The target is the Cupin 2 conserved barrel domain protein from Chloroflexales.

Target sequence: MNIEEVLHKVQHDGPATSINSEQLNVNLLHLSQGASIPQHINDELDVLFVVIQGTCKLFVDNQTTVLRTGMAAVVPAGRVRALRCTIGPLVYLTCHRRRAPLMPKIPERN

Starting nanobody, numbered sequentially along the chain: QVQLQESGGGLVQPGGSLRLSCAASGTIYWLDDMGWYRQAPGKERELVASIFDGVGQYYAESVEGRFTISRDNVKNTLYLQMNSLKPEDTAMYYCRDWASDSWGQGTQVTVSS

Computed backbone of the complex, before any changes:
Amino acid sequence: MNIEEVLHKVQHDGPATSINSEQLNVNLLHLSQGASIPQHINDELDVLFVVIQGTCKLFVDNQTTVLRTGMAAVVPAGRVRALRCTIGPLVYLTCHRRRAPLMPKIPERN
Amino acid sequence: QVQLQESGGGLVQPGGSLRLSCAASGTIYWLDDMGWYRQAPGKERELVASIFDGVGQYYAESVEGRFTISRDNVKNTLYLQMNSLKPEDTAMYYCRDWASDSWGQGTQVTVSS
Repeated sequence: MNIEEVLHKVQHDGPATSINSEQLNVNLLHLSQGASIPQHINDELDVLFVVIQGTCKLFVDNQTTVLRTGMAAVVPAGRVRALRCTIGPLVYLTCHRRRAPLMPKIPERN
Repeated sequence: QVQLQESGGGLVQPGGSLRLSCAASGTIYWLDDMGWYRQAPGKERELVASIFDGVGQYYAESVEGRFTISRDNVKNTLYLQMNSLKPEDTAMYYCRDWASDSWGQGTQVTVSS
């Protein structure tokens, strides 16, 4: 993935591109100024946020952090979070480990 | 290989409601990032809403406040609740799984008198 090329081609808000593997989920998102991601929780996974372009407010429980180009944050599992683009366009990357696949697991021996 | 099957489309009057479903099957992947697209005749396919494990929910401006995306992890089913439907919501609606880059076959939504 070439981030500069993606930045030049992105025309719509929302998920722009993904890099996925068996262990990592990585997404690049684009939000126009004033756009937001509503309040939600991830109960299982820590999520890394990296701001590539623009500025956002990241809300975590009762705390607010301003993230701009080059800044990163980790939001631990179980925290309430939301995000708002304050200076657009916002382009940011999220990364987290993948959950187990949906197929039946082979029992482990102890 | 993920297989996706949409259902719940139909003909509805303006102001009405529909609930779309997308059943996922045959997968060895976790369905962590999913969403709904739509395509009207003569137009490009557009993202309507998405639900991502690491991002949360995103809605296109044209549907925000009227549509709600949700997921049932027990049934491996993605939903789109569509309220206050307008004629401009008429389109073929497609479910997508980002991890496998899989698409369903689509379900038609028609909003007219």

The structures and outcomes here are all predictions, with no measured affinities behind them.

The first mutant is W30→D, in the binder's CDR1, where the tryptophan only grazes the target loop from R98 to L102. Predicted affinity decreases relative to the starting design, which remains the current lead. D30 makes a backbone hydrogen bond to target R98, but binder L31 loses target L102. Aspartate may be too short to cover this loop.

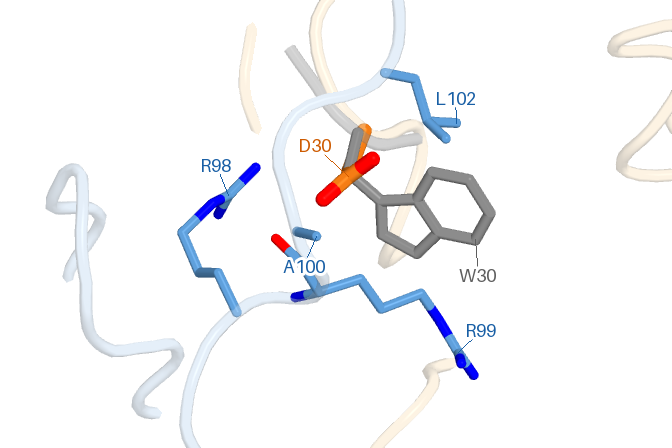
W30→D beside target R98, R99, A100 and L102, with the old side chain gray, the new one orange and the target blue. Dashes in these pictures mark polar contacts in a single prediction; the text follows the consensus of the predictions, so the two can differ.

Next come T27→D and Y29→A in CDR1, with S50→N in CDR2. The old residues brush target M103, P101/L102 and P15, respectively. Against the current lead, predicted binding is far weaker. N50 settles on P15, but D27 finds no lasting partner, A29 only skims P101 and binder L31 loses L102. A looser CDR1 may be responsible, though no mutation is isolated.

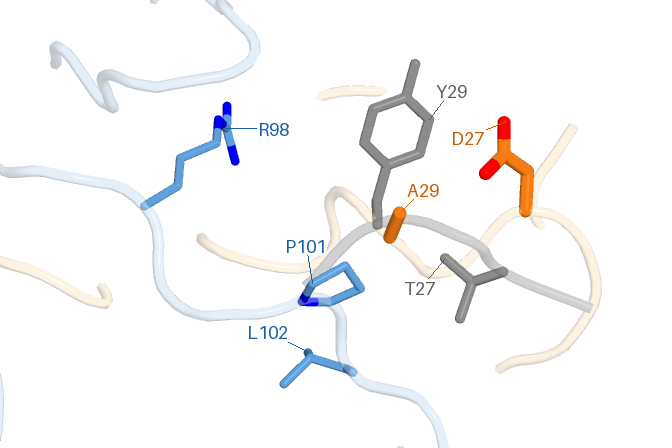
Y29→A and T27→D near target R98, P101 and L102.

F52→L and Q57→Y both sit in CDR2, where F52 rests on target P15 and N27 and Q57 grazes I37 and P38. In silico, this looks like a downgrade. Both replacements keep the same partners, but contacts shift around them, with binder V55 losing target T94 and binder Y58 losing target L31. Leucine may fill the space less well than a ring, though Y57 could also contribute.

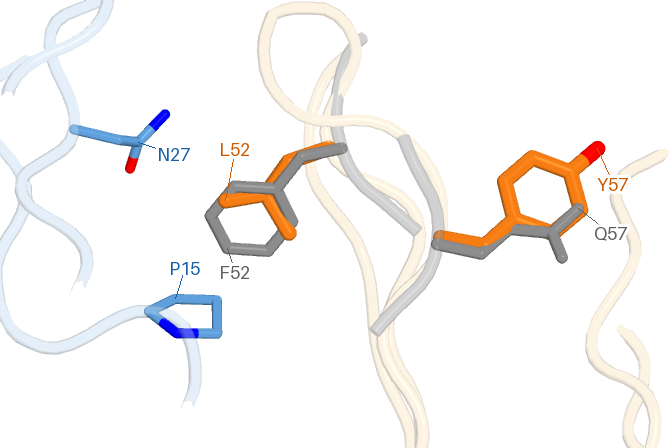
F52→L and Q57→Y with target P15 and N27.

G56→Q adds a side chain to a CDR2 glycine lying loosely beside target I37 and H40. The mutant is modelled as a severely compromised binder. Q56 contacts both and hydrogen-bonds to H40, yet binder D53 loses its salt bridge to target R99 and binder D32 its bond to target N25. Fitting in a long side chain probably displaces the neighbors.

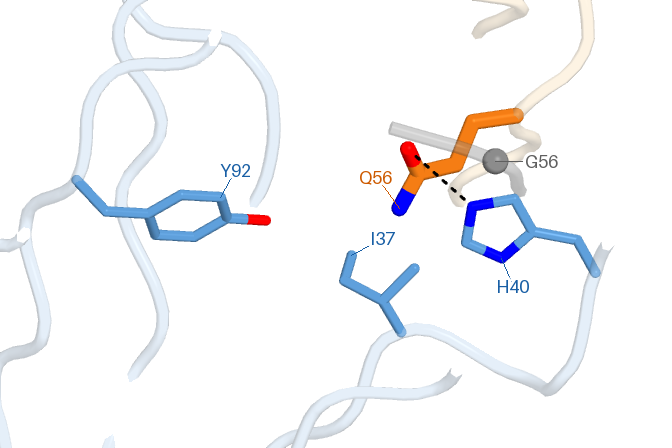
G56→Q among target I37, H40 and Y92.

Y29→T shrinks a CDR1 residue that lightly touches target P101 and L102. Predicted binding stays about level, and the current lead is kept. T29 brushes the same residues and M103, suggesting that the ring contributes little in this background.

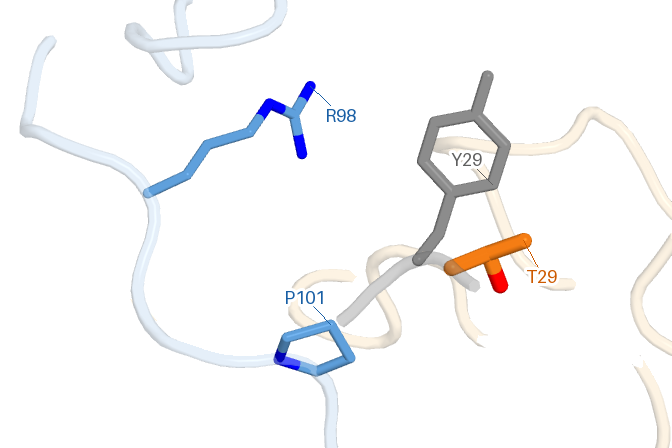
Y29→T near target R98 and P101.

I28→T in CDR1 comes with W98→F in CDR3. The isoleucine lies against target M103 and the tryptophan against P15. Predicted affinity increases, and this becomes the current lead. T28 only skims target P101 to M103, while F98 covers both P15 and A16. Binder D33 gains a hydrogen bond to target S18, and binder D32 switches from target N25 to N20. The smaller ring may seat better, but the gain belongs to the pair.

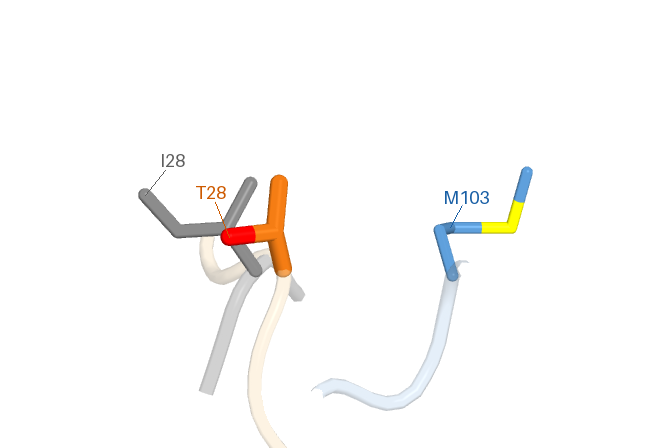
I28→T beside target M103.

D33→V replaces a CDR1 aspartate that hydrogen-bonds to target S18, N25 and N27. Predicted binding is weaker than the current lead's. Valine touches P15 and N27 but has no side-chain group for hydrogen bonding, and binder D32 loses its salt bridge to target R98. This patch probably needs a polar partner.

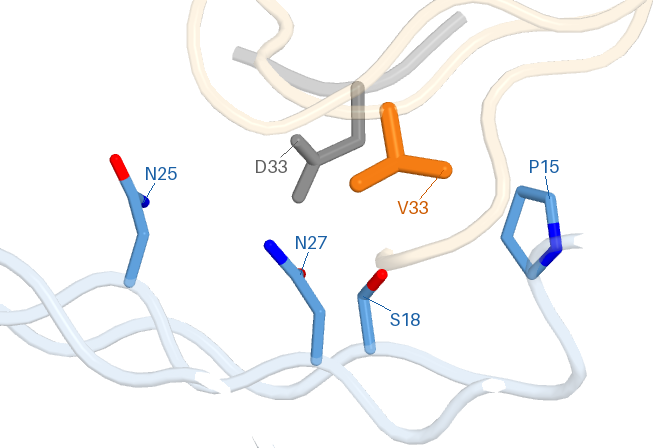
D33→V with target P15, S18, N25 and N27.

Y29→F removes just the hydroxyl from a ring now resting on target P101. Computationally, it is a large downgrade. F29 still rests on P101, while binder D32 loses its bond to target N20 and binder V55 loses target N27. These contacts don't explain so large a drop.

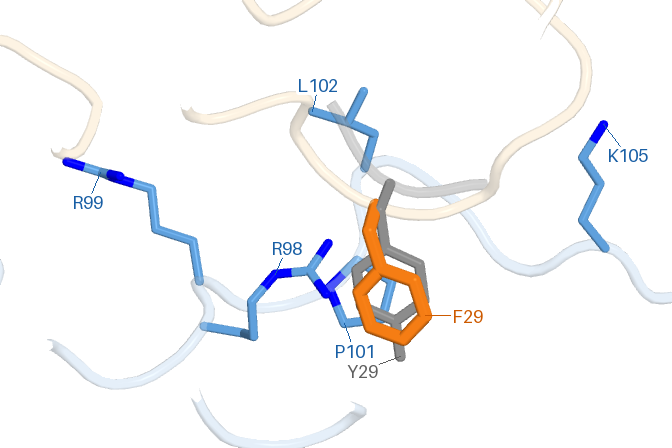
Y29→F beside target R98, R99, P101, L102 and K105.

Y29→M swaps that same ring on target P101 for a flexible chain. The result behaves as a poorer binder in the prediction. M29 reaches target R98 as well as P101, while binder D32 trades its N20 bond for a salt bridge to R99. Since threonine was tolerated earlier and phenylalanine was not, this position may prefer some polarity.

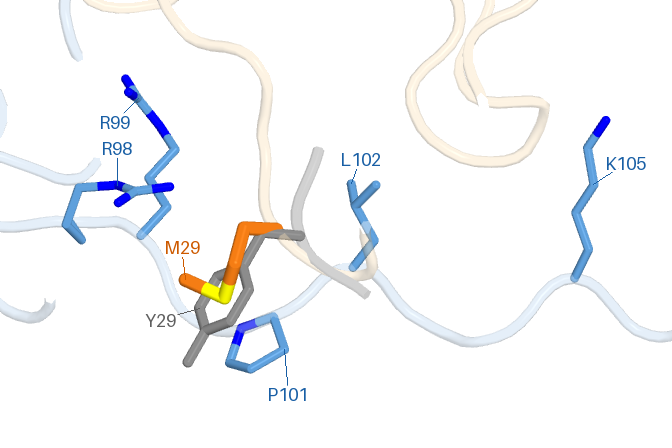
Y29→M beside target R98, R99, P101, L102 and K105.

Y58→K changes a CDR2 ring lying across target D13, G14, P15 and L31. Predicted binding drops steeply, and no reliable bound structure emerges. Lysine might seem a match for D13, but the patch probably needs a flat, largely nonpolar surface that a charged chain cannot supply.

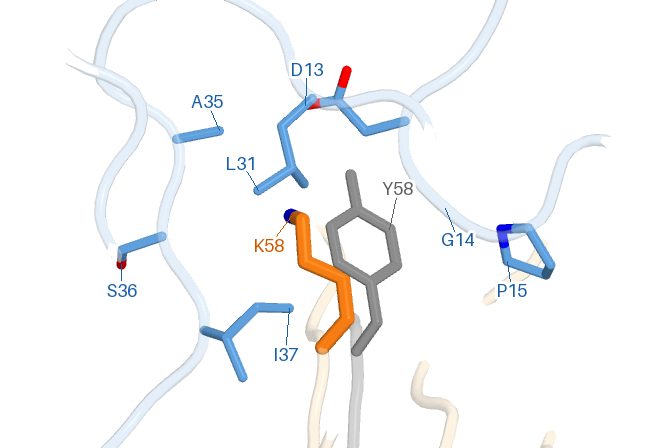
Y58→K at target D13 to P15, L31 and A35 to I37.

A99→N enlarges a CDR3 alanine that sits against target N20. Computed affinity falls relative to the current lead. N99 makes only glancing contact with target N20, N25 and R98, while binder D32 loses its bond to N20 and binder D33 lets go of S18. The larger residue may disturb the polar network beside it.

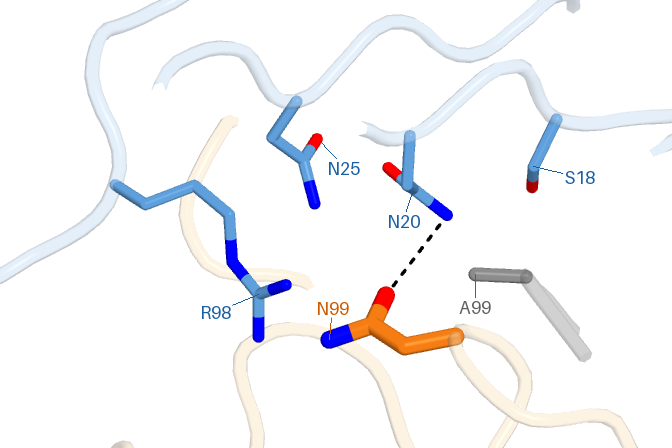
A99→N among target S18, N20, N25 and R98.

Y29→I, D33→M and G54→K arrive together. Y29 rests on target P101, D33 bonds to S18, N25 and N27, and G54 in CDR2 bonds through its backbone to H96. The prediction is far weaker binding, with no dependable placement on the target. Lost polarity at 33 and crowding at 54 are plausible causes, but cannot be separated.

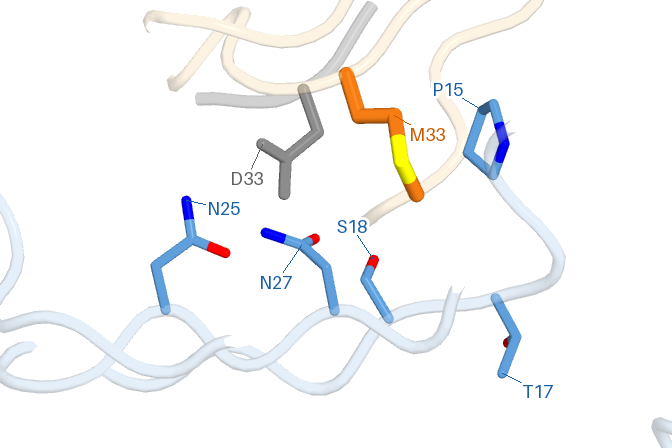
D33→M with target P15, T17, S18, N25 and N27.

D33→T puts a small, uncharged residue in place of the aspartate bonded to target S18, N25 and N27. In silico, it looks like an upgrade, and it takes over as the current lead. T33 keeps the N27 hydrogen bond and nestles against P15 and S18, while binder D32 now forms salt bridges with both target R98 and R99. Valine has nearly the same shape and fared worse, so the hydroxyl likely makes the difference.

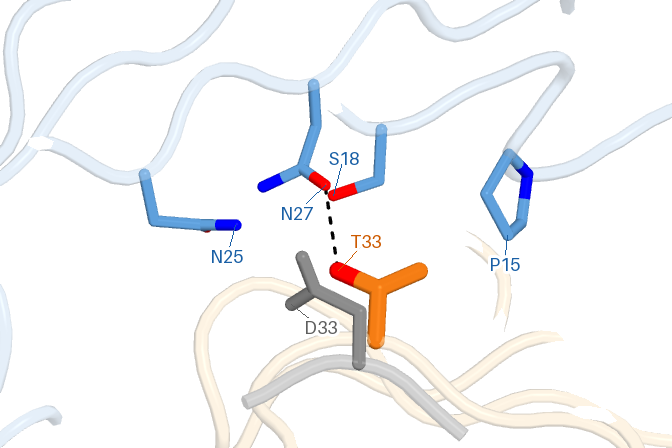
D33→T with target P15, S18, N25 and N27.

The next mutant combines T28→S, D32→K and G56→L. T28 shares a backbone hydrogen bond with target L102, D32 pairs with R98 and R99, and G56 grazes H40. It is predicted to be a badly compromised binder, with no credible complex. Lysine facing arginines should be repelled, and leucine may crowd position 56 as glutamine seemed to, though neither is tested alone.

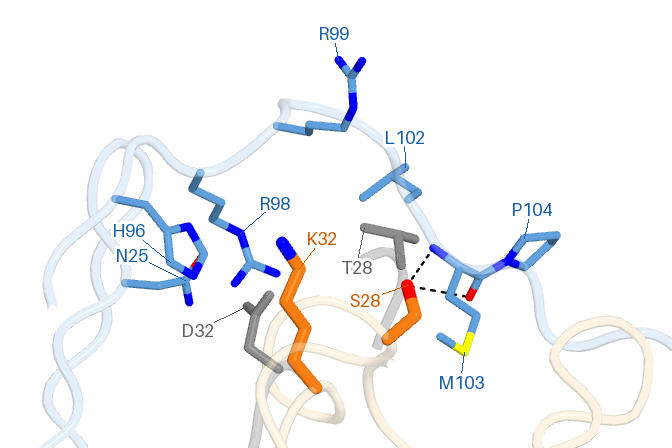
D32→K and T28→S near target N25, H96, R98, R99 and L102.

Y29→H and F98→R replace rings that lie on target R98/P101 and P15/A16, respectively. Predicted binding drops. H29 adds a hydrogen bond to target R98 and the binder's new arginine adds one to the A16 backbone, but binder T33 loses P15 and binder D32 loses its R99 salt bridge. The new bonds may not repay those losses, and either mutation could be responsible.

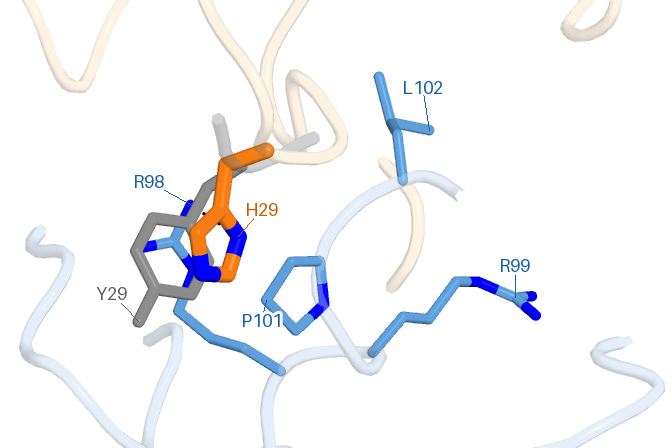
Y29→H beside target R98, R99, P101 and L102.

Y29→F returns alongside S50→D and Y58→W. Y29 lies on target R98 and P101, S50 on P15, and Y58 on D13, G14, L31 and I37, with a hydrogen bond to D13. Predicted affinity is greatly reduced, and the binding mode becomes uncertain. Y29→F was already costly alone in an earlier lead, so this says little about the charge at 50 or the bigger ring at 58.

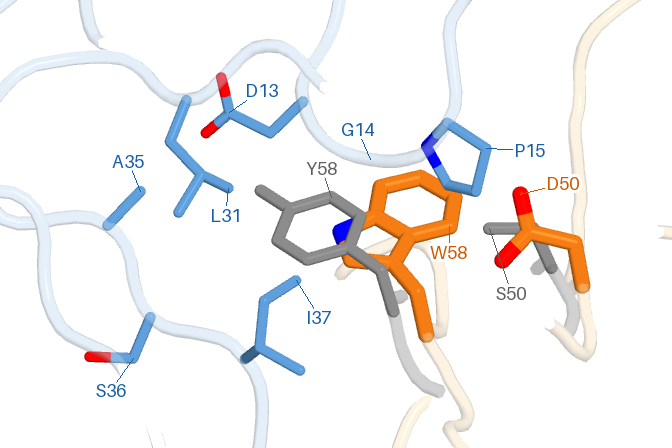
Y58→W and S50→D at target D13 to P15, L31 and A35 to I37.

W30→R, G56→A and Y58→F come next. W30 now leans on target R99 and L102, G56 skims H40, and Y58 covers the patch from D13 to I37. Against the current lead, predicted binding is stronger, so all three are carried forward. R30 lies along R99, A100 and L102, and A56 meets H40. F58 gives up the D13 hydrogen bond but extends onto A35 and S36. Binder L31 and N73 also gain hydrogen bonds to target R99. A snugger fit is the likely reason, though no single mutation can claim it.

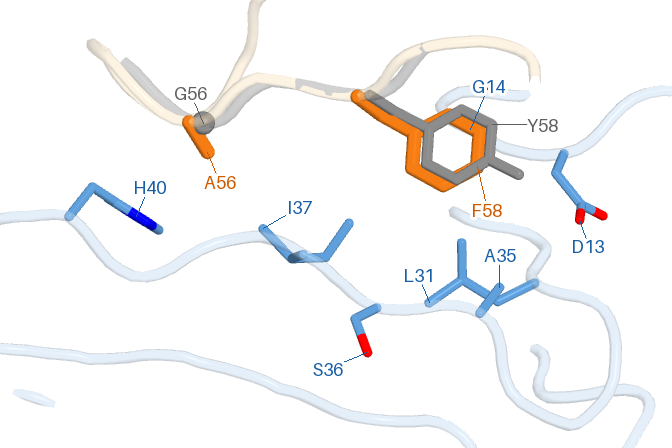
Y58→F and G56→A with target D13, G14, L31, A35 to I37 and H40.

Y29→N and L31→F alter CDR1, where Y29 rests on target R98 and the binder's L31 backbone bonds to target R99. In silico, this is roughly a wash, and the current lead stays. N29 just reaches target K105, and F31 just reaches R98. Binder R30 leaves R99 and L102 for a salt bridge with target E22, and binder T28 loses its L102 bond. The loop seems to trade one set of contacts for a comparable one.

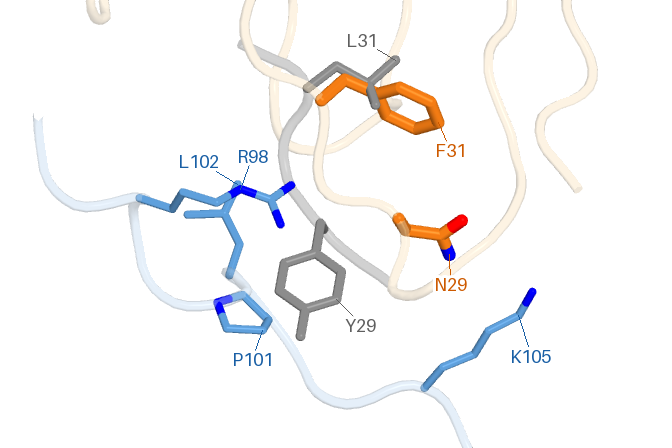
Y29→N and L31→F near target R98, P101, L102 and K105.

L31→F is also paired with D53→E. The binder's L31 backbone bonds to target R99, while D53 in CDR2 bonds to N27, T94 and, through its backbone, N42, and fits against V47 and H96. The mutant is modelled as a weaker binder. F31 has no stable partner, and E53 keeps N42, T94 and H96 but loses N27 and V47. Glutamate may be too long for this pocket, although F31 could share the blame.

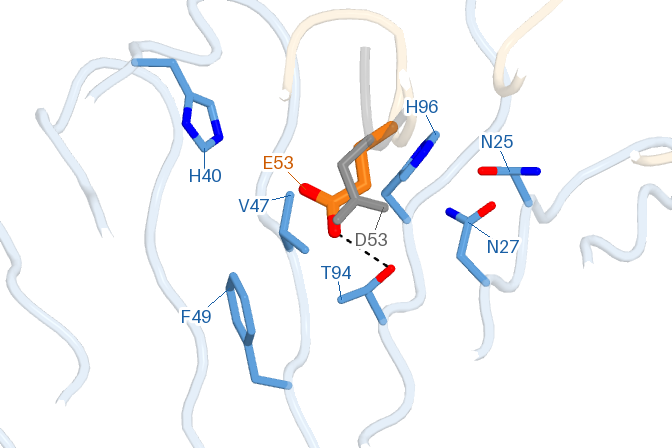
D53→E among target N25, N27, H40, V47, T94 and H96.

The best design overall carries I28→T, W30→R, D33→T, G56→A, Y58→F and W98→F. It is predicted to bind far better than the start, with a confidently modelled interface.

Final sequence: QVQLQESGGGLVQPGGSLRLSCAASGTTYRLDTMGWYRQAPGKERELVASIFDGVAQFYAESVEGRFTISRDNVKNTLYLQMNSLKPEDTAMYYCRDFASDSWGQGTQVTVSS

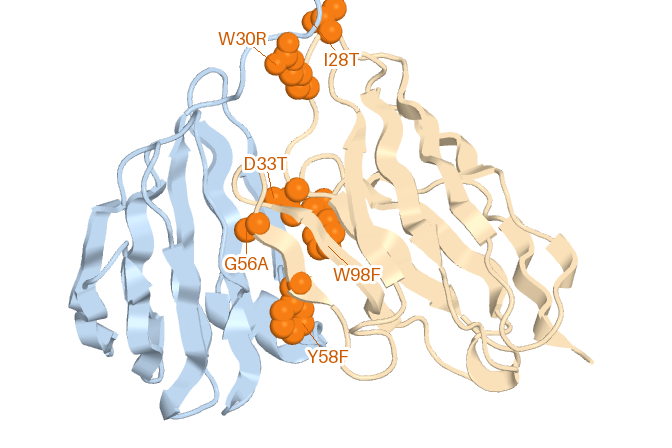
The final complex, with the target pale blue, the binder pale orange and the changed side chains as orange spheres.

For this target, the predictions favor aromatic rings at binder positions 52, 58 and 98, all phenylalanine in the best design. They surround target P15 and extend onto A16, L29, L31 and I37. Beside them, the favored polar residues are short: threonine at 33 to bond with target N27 while touching P15, aspartate at 53 for N27 and T94, and aspartate at 32 facing R98 and R99. The rest of CDR1 follows the target's R98 to L102 loop, through backbone bonds at 28 and 31 and a long side chain at 30.

The predictions also favor keeping binder positions 56 and 99 small, with alanine at both, and leaving some polarity at 29. They argue against lysine at 58, aspartate at 30, bulk at 56 and purely hydrophobic residues at 29 or 33. Lysine at 32 or 54, arginine at 98 and glutamate at 53 also look unfavorable, though each appeared only alongside other mutations.